# Side-chain recognition between a nanobody and a DUF4440 protein

The target is a DUF4440 domain-containing protein from Bacteroidota.

Target sequence: MKKLSISLFIFLLSRITICAQTDPREAELRRMENIEREATMRGDSAVLFGKIWSNEMVVNTPANRVGTVEGTKMQLRTGNLAYASFVRNIEKITFNDNIALVMGEEITKPQQHQQHTGKTVTRRFTNIWKYANNQWFMIGRQATIVKVE

Starting nanobody sequence: EVQLVESGGRLVRTGGSLRLSCAASGYTPIFAQYGWFRQAPGKEREVVAAIQDFFDLTWYADSVKGRFTISRDNAKNTVYLQMNSLKPEDTAVYYCARIDVFGSVSLDPKEYGYWGQGTQVTVSS

The two are predicted to dock like this:
Amino acid sequence: MKKLSISLFIFLLSRITICAQTDPREAELRRMENIEREATMRGDSAVLFGKIWSNEMVVNTPANRVGTVEGTKMQLRTGNLAYASFVRNIEKITFNDNIALVMGEEITKPQQHQQHTGKTVTRRFTNIWKYANNQWFMIGRQATIVKVE
Amino acid sequence: EVQLVESGGRLVRTGGSLRLSCAASGYTPIFAQYGWFRQAPGKEREVVAAIQDFFDLTWYADSVKGRFTISRDNAKNTVYLQMNSLKPEDTAVYYCARIDVFGSVSLDPKEYGYWGQGTQVTVSS
């Protein structure tokens, strides 16, 4: 009975430890996600292209089109925001070696004179990050509109 | 070098439909914004519709909302303007234009750096 009770206790502790264990990289991924969200909202091309997006990043856009973020002659425009509000709710972060997958939903309200002005747009997203040279870079993104209300 | 070539303008009757095409050459980043503009005789050039994929943004002038649709075919590197329920006041030279900028769609023709030569649309009574 004592050996069985100790074995059951160790088994429960192992399960609890495994279920409660958070990858130490998760806090940094959540910070990077928020930096990307804020830079996107304010149109900060210098941060996005210089610090966040890989030159080979591929985006599956809400317009159901696939493209790259490569733009060697893009001009920065301050104050030309696409969104009046932009909330990103991360539901899952997973890691596979030097790759991170971040998934969840985004809730946006477009600026005036945009498609869906005055409405709330809900998207499902996946962001794919790669760790290289002591830094996380976004290498892929998908965002799909699932509700407009 | 970016070049834009419009096609599809012609004479149509009131209530008719017409699709304009804008064939783009050269590399097109996902941040390229395309606009359709029009200029009627004696009037200033005005924005009709604009499209940008990165933020899922399209824009339409109130005078064409619900009748015109801007779209893009990435495989053909072509931007379209589908014009339905045409009216005589839609008569104009239609221009395709491009700007490479990050942000919401640009609506000011003075901001656009690349222009096609235009295609004439005439809507008869």

All structures and binding outcomes here come from computed predictions of the interface, and none has been tested by experiment.

## Side chains of CDR3 and CDR2

The first step changes the binder's Val105 to Trp in CDR3 (numbering is sequential along each chain, not by an antibody scheme). In this variant, the predicted hold on the target is weaker, so the starting design remains the incumbent, the best so far. Valine only grazes the target's Gln114. Tryptophan may be too bulky here, but it cannot be placed reliably.

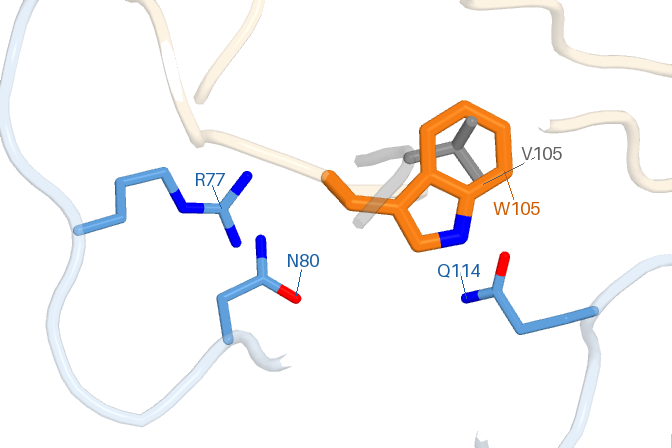
Val105 to Trp, overlaid on the incumbent's pose, with the old side chain gray, the new one orange and target Arg77, Asn80 and Gln114 blue. Throughout, dashed lines are the polar contacts of just the one model drawn; the discussion ignores those that don't recur across predictions.

In this model, Ser106 to Tyr appears to leave the nanobody worse at binding, and it is dropped. Serine lightly brushes the target's Arg77. A large ring may not fit where a small hydroxyl does, although the tyrosine's position is uncertain.

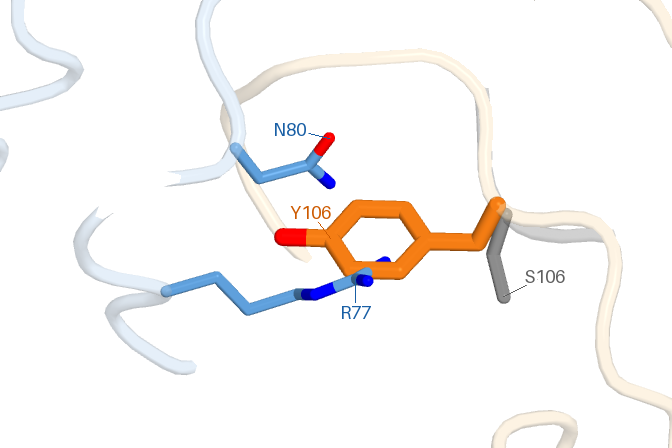
Ser106 to Tyr, overlaid on the incumbent's pose, with target Arg77 and Asn80.

With Trp59 to Arg in CDR2 and Val101 to Glu in CDR3, the modelled hold loosens, and neither is kept. Trp59 rests against the target's His113 and hydrogen-bonds to its backbone, while Val101 lies against target Gln75 and Arg77. Both mutations put a charge in place of a packing surface, and either could be responsible.

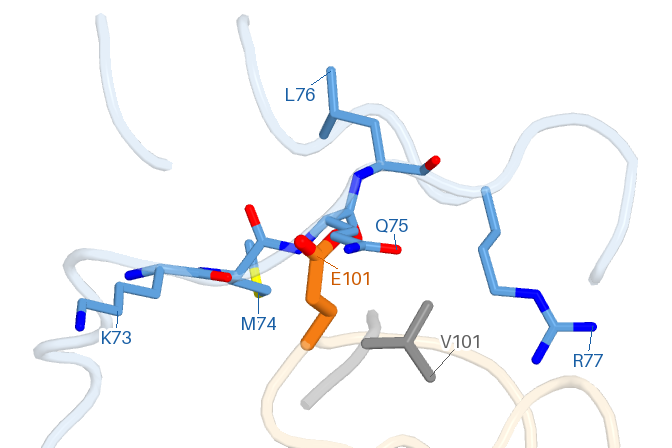
Val101 to Glu, overlaid on the incumbent's pose, with target Lys73 through Arg77.

Swapping Asp56 to Phe in CDR2 is expected to give about as good a binder, so the incumbent stays. Aspartate touches the target's Pro62 and Ile145, whereas phenylalanine keeps only Ile145. Elsewhere, the binder's Tyr60 meets target Gln115. The added nonpolar surface seems to bring no net benefit.

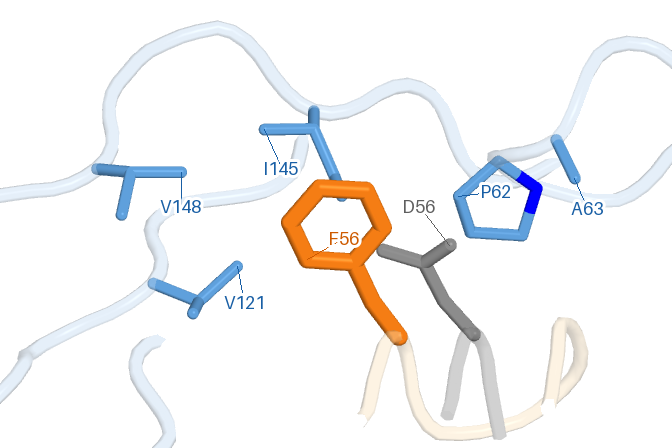
Asp56 to Phe, with target Pro62, Ala63 and Ile145.

In the Phe55 to Trp variant, the computed hold is essentially unchanged, and phenylalanine is retained. Its ring sits against the target's Thr40, Ala82 and Tyr83. This patch may accept either aromatic residue, though the model gives no dependable placement for tryptophan.

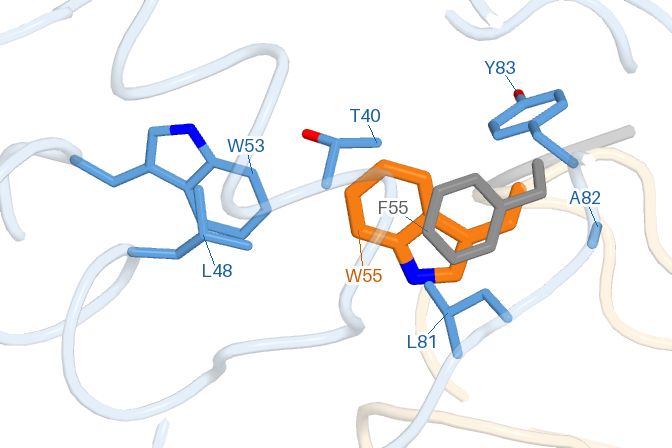
Phe55 to Trp, with target Thr40, Ala82 and Tyr83.

In this model, Val101 to Gly appears to make binding worse, and valine stays. Glycine removes the side chain that meets the target's Gln75 and Arg77, and it also makes a backbone more flexible. Lost packing and a looser CDR3 are both plausible causes, with no reliable pose to distinguish them.

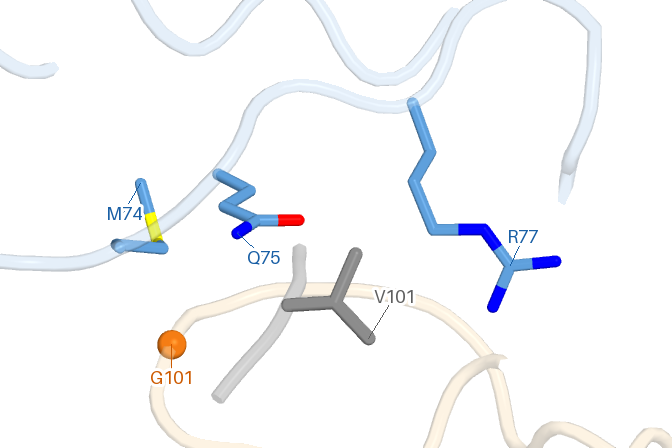
Val101 to Gly, overlaid on the incumbent's pose, with target Met74, Gln75 and Arg77.

With Ile99 to Val in CDR3, the predicted hold tightens, and this variant becomes the incumbent. Isoleucine has no steady target contact, and valine just reaches the target's Arg77. Elsewhere, binder Pro29 gains target Thr72, and binder Phe31 and Phe102 gain Leu76, while binder Ile30, Phe31 and Phe55 lose target Thr68, Met74 and Thr40, respectively. The smaller side chain may act indirectly, by letting the loops settle differently.

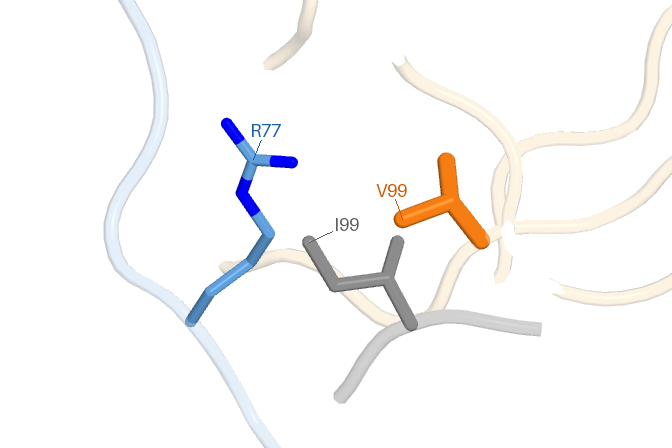
Ile99 to Val, with target Arg77.

## The CDR1 and CDR2 surfaces

Swapping Ile30 to Gln in CDR1 is predicted to leave a far weaker binder, and it is discarded. Isoleucine lies across the target's strand residues Val59, Thr61 and Gly67. Glutamine has no trustworthy placement, but burying its amide here would probably cost hydrogen bonds to water without replacing them.

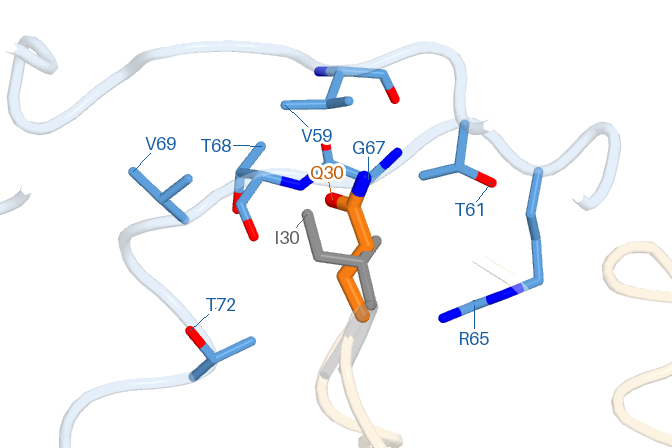
Ile30 to Gln, overlaid on the incumbent's pose, with target Val59, Thr61 and Gly67.

In the Trp59 to Asn variant, the modelled hold is much weaker, so tryptophan stays. In the current incumbent, its indole leans on the target's Gln115. Asparagine's contacts are unresolved, but a short amide probably cannot replace the broad ring, whether against the target or in supporting CDR2.

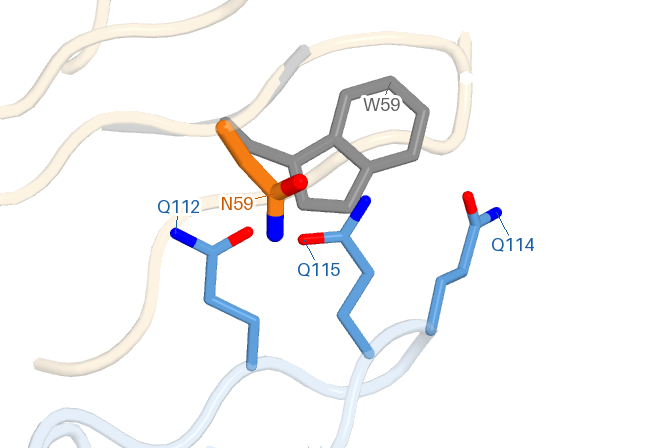
Trp59 to Asn, overlaid on the incumbent's pose, with target Gln112, Gln114 and Gln115.

In this model, Pro29 to His together with Trp59 to His appears to leave the nanobody far worse at binding, and both are dropped. Pro29 touches the target's Thr72, and its backbone hydrogen-bonds to target Arg65. Neither histidine can be located with confidence. Every replacement of Trp59 has accompanied a decline, which points toward the lost indole without clearing His29.

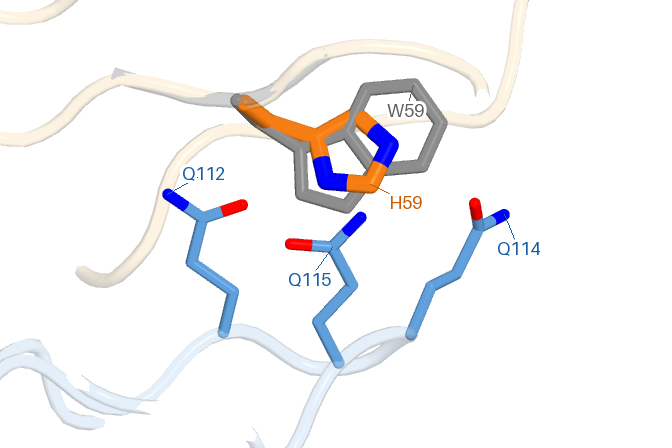
Trp59 to His, overlaid on the incumbent's pose, with target Gln112, Gln114 and Gln115.

With Asp53 to Gly in CDR2 and Tyr114 to His in CDR3, the computed hold loosens sharply, and the incumbent stands. Asp53 touches the target's Ala63 and forms a salt bridge with its Arg65, whereas the binder's Tyr114 has no consistent partner. Losing the charge pair is the likelier cause, though the step does not isolate it.

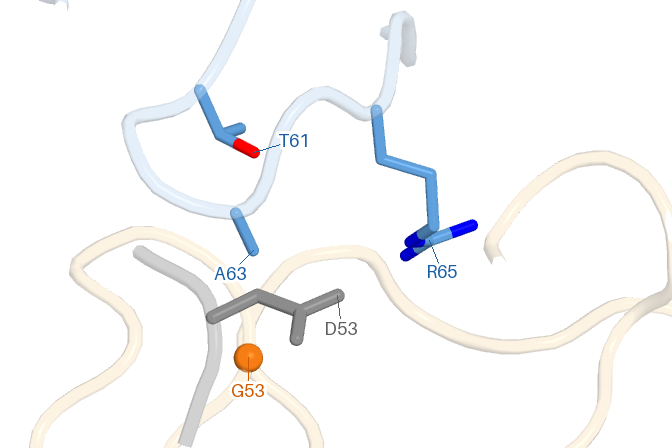
Asp53 to Gly, overlaid on the incumbent's pose, with target Thr61, Ala63 and Arg65.

Swapping Pro29 to Ser is expected to give a stronger binder, and the mutation is carried forward. Serine hydrogen-bonds to the target's Thr72, which proline merely touches, although the backbone bond to target Arg65 goes. A small hydroxyl plausibly suits this polar neighbour. Other contacts shift too: binder Thr58 gains a hydrogen bond to target Gln115, and binder Glu111 loses its salt bridge with target Arg77.

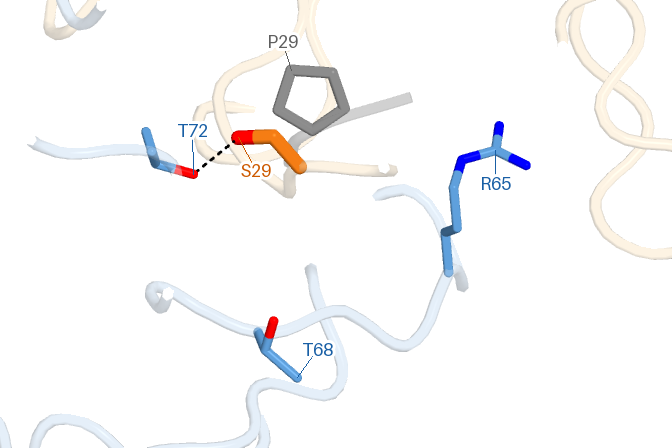
Pro29 to Ser, with target Arg65, Thr68 and Thr72.

## Around the target's Arg77 and Arg65

In the variant combining Asp100 to Phe and Gly113 to Asp, both in CDR3, the predicted hold is stronger, and the pair joins the incumbent. Position 100 keeps its backbone hydrogen bond with the target's Arg77, and the new ring meets target Met74. Asp113 forms a salt bridge with the same arginine, where glycine has no steady contact. Either gain could outweigh the contacts that binder Thr58 and Trp59 lose with target Gln115 and His113, so neither mutation earns sole credit.

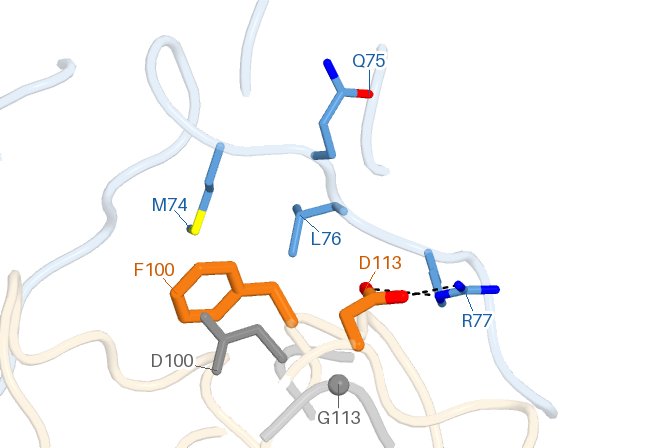
Asp100 to Phe and Gly113 to Asp, with target Met74 through Arg77.

In this model, Asp53 to Phe with Thr58 to His appears to make binding far worse, and neither CDR2 mutation is kept. Asp53 fits against the target's Thr61, Ala63 and Arg65, pairing with the arginine's charge, while Thr58 only skims target Gln115. No clear pose emerges. A second large loss on replacing Asp53 suggests that its salt bridge matters, but again another mutation is present.

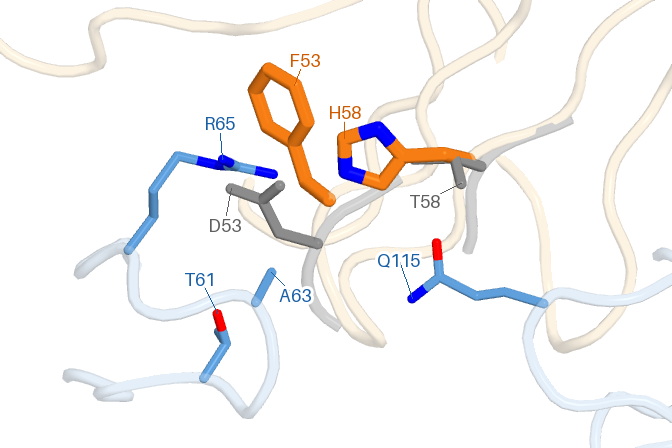
Asp53 to Phe and Thr58 to His, overlaid on the incumbent's pose, with target Thr61, Ala63, Arg65 and Gln115.

With Ile51 to Glu in CDR2, the modelled hold is about the same, and isoleucine remains. Glutamate turns a glancing contact with the target's Arg65 into a salt bridge. Binder Asp56 gains a backbone bond to target Gln115, while binder Asp53 and Phe100 lose target Ala63 and Met74. With Asp53 already paired to the arginine, another acid may only repay the cost of shedding its water.

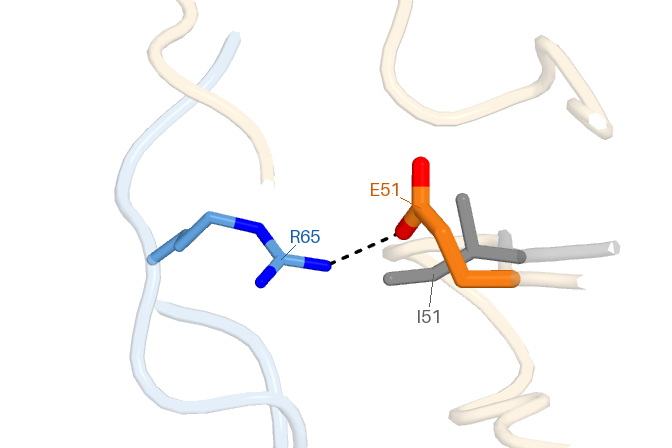
Ile51 to Glu, with target Arg65.

Swapping Leu57 to Gly and Phe100 to Asp is predicted to leave a much weaker binder, and both are rejected. Leu57 scarcely reaches the target's Gln114, while Phe100 lies against target Met74. The variant's contacts cannot be read reliably. Losing the ring may hurt, but earlier incumbents tolerate Asp100, so a more flexible CDR2 may also contribute.

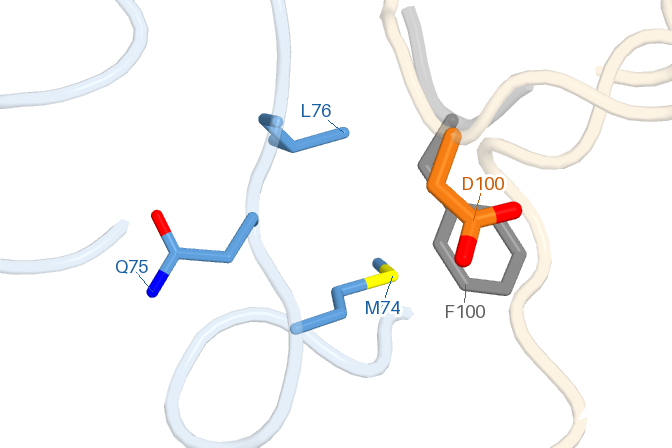
Phe100 to Asp, overlaid on the incumbent's pose, with target Met74, Gln75 and Leu76.

## The target's stretch from Thr68 to Arg77

In the Thr28 to Asn variant, the computed hold is stronger, making it the incumbent. At this CDR1 position, a faint contact with the target's Thr68 becomes a hydrogen bond from the binder's backbone. Binder Asp56 and Ser104 also gain hydrogen bonds to the backbones of target Gln115 and Gln112. Since none of these uses the new side chain, asparagine may help by favoring a different loop shape.

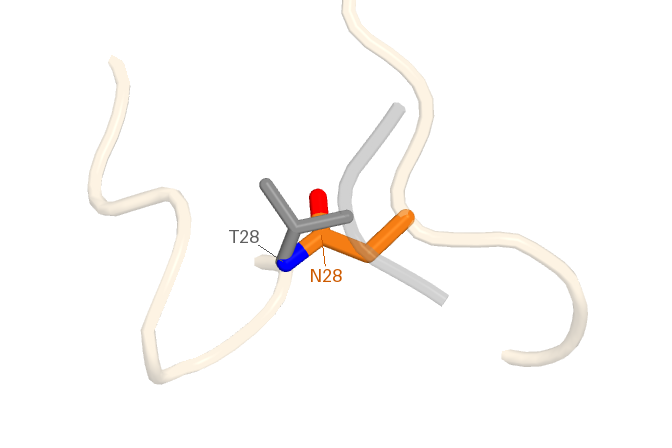
Thr28 to Asn, with no target residue near enough to be drawn.

In this model, Phe100 to Ile appears to leave the nanobody no better or worse at binding, so phenylalanine stays. Here both side chains rest on the target's Gln75 and Leu76, and both residues keep the backbone bond to its Arg77. Binder Ser29 regains a hydrogen bond to target Thr72, while those made by Asn28 and Ser104 lapse. Nonpolar bulk seems sufficient at this position, aromatic or not.

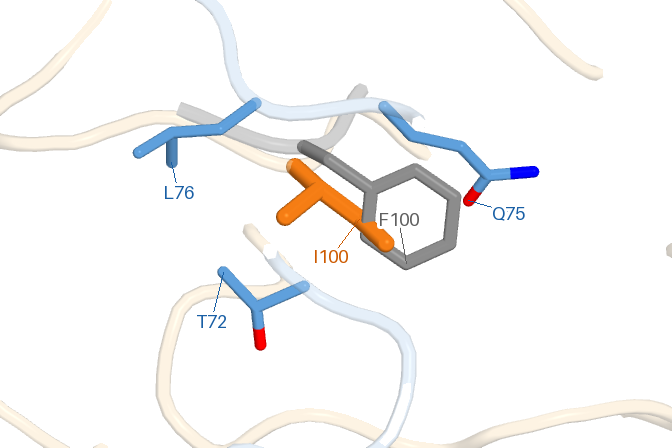
Phe100 to Ile, with target Thr72, Gln75 and Leu76.

## The interface as a whole

The best design of the series carries Thr28 to Asn, Pro29 to Ser, Ile99 to Val, Asp100 to Phe and Gly113 to Asp. It is predicted to bind far better than the starting design, with a confidently modelled interface.

Final sequence: EVQLVESGGRLVRTGGSLRLSCAASGYNSIFAQYGWFRQAPGKEREVVAAIQDFFDLTWYADSVKGRFTISRDNAKNTVYLQMNSLKPEDTAVYYCARVFVFGSVSLDPKEYDYWGQGTQVTVSS

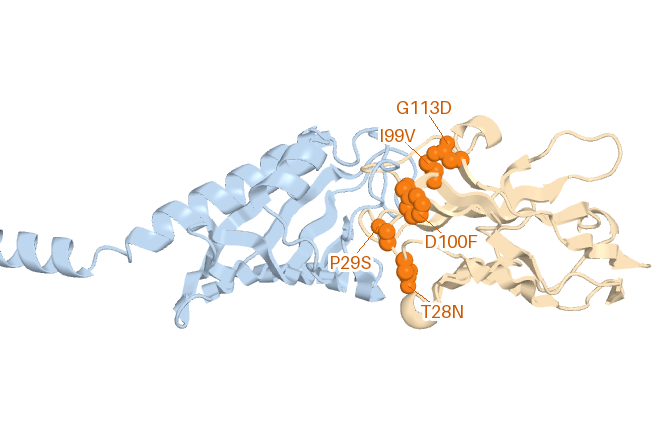
The whole final complex, with the target pale blue, the binder pale orange and the side chains that differ from the start as orange spheres.

The predictions favor a binder with a nonpolar core of contacts. Its Ile30 covers the target's strands near Val59, its Phe31, Phe54 and Phe102 gather around target Trp53, and an aromatic residue at 55 suits the patch at target Tyr83. Of these positions, only 30 and 55 are varied, so the case for the others rests on contacts alone. Tryptophan at 59, valine at 99 and 101, and phenylalanine or isoleucine at 100 are also favored.

Around that core, the models prefer acids facing the target's arginines, with Asp53 at Arg65 and Glu111 and Asp113 at Arg77, although none is tested alone. In CDR1 they prefer the small polar residues Asn28 and Ser29. They disfavor glutamine at 30, bulky rings at 105 and 106, and glycine at 101, as well as every variant tried that lacks the binder's Asp53 or Trp59. An extra acid at 51 or a ring at 56 brings no predicted gain.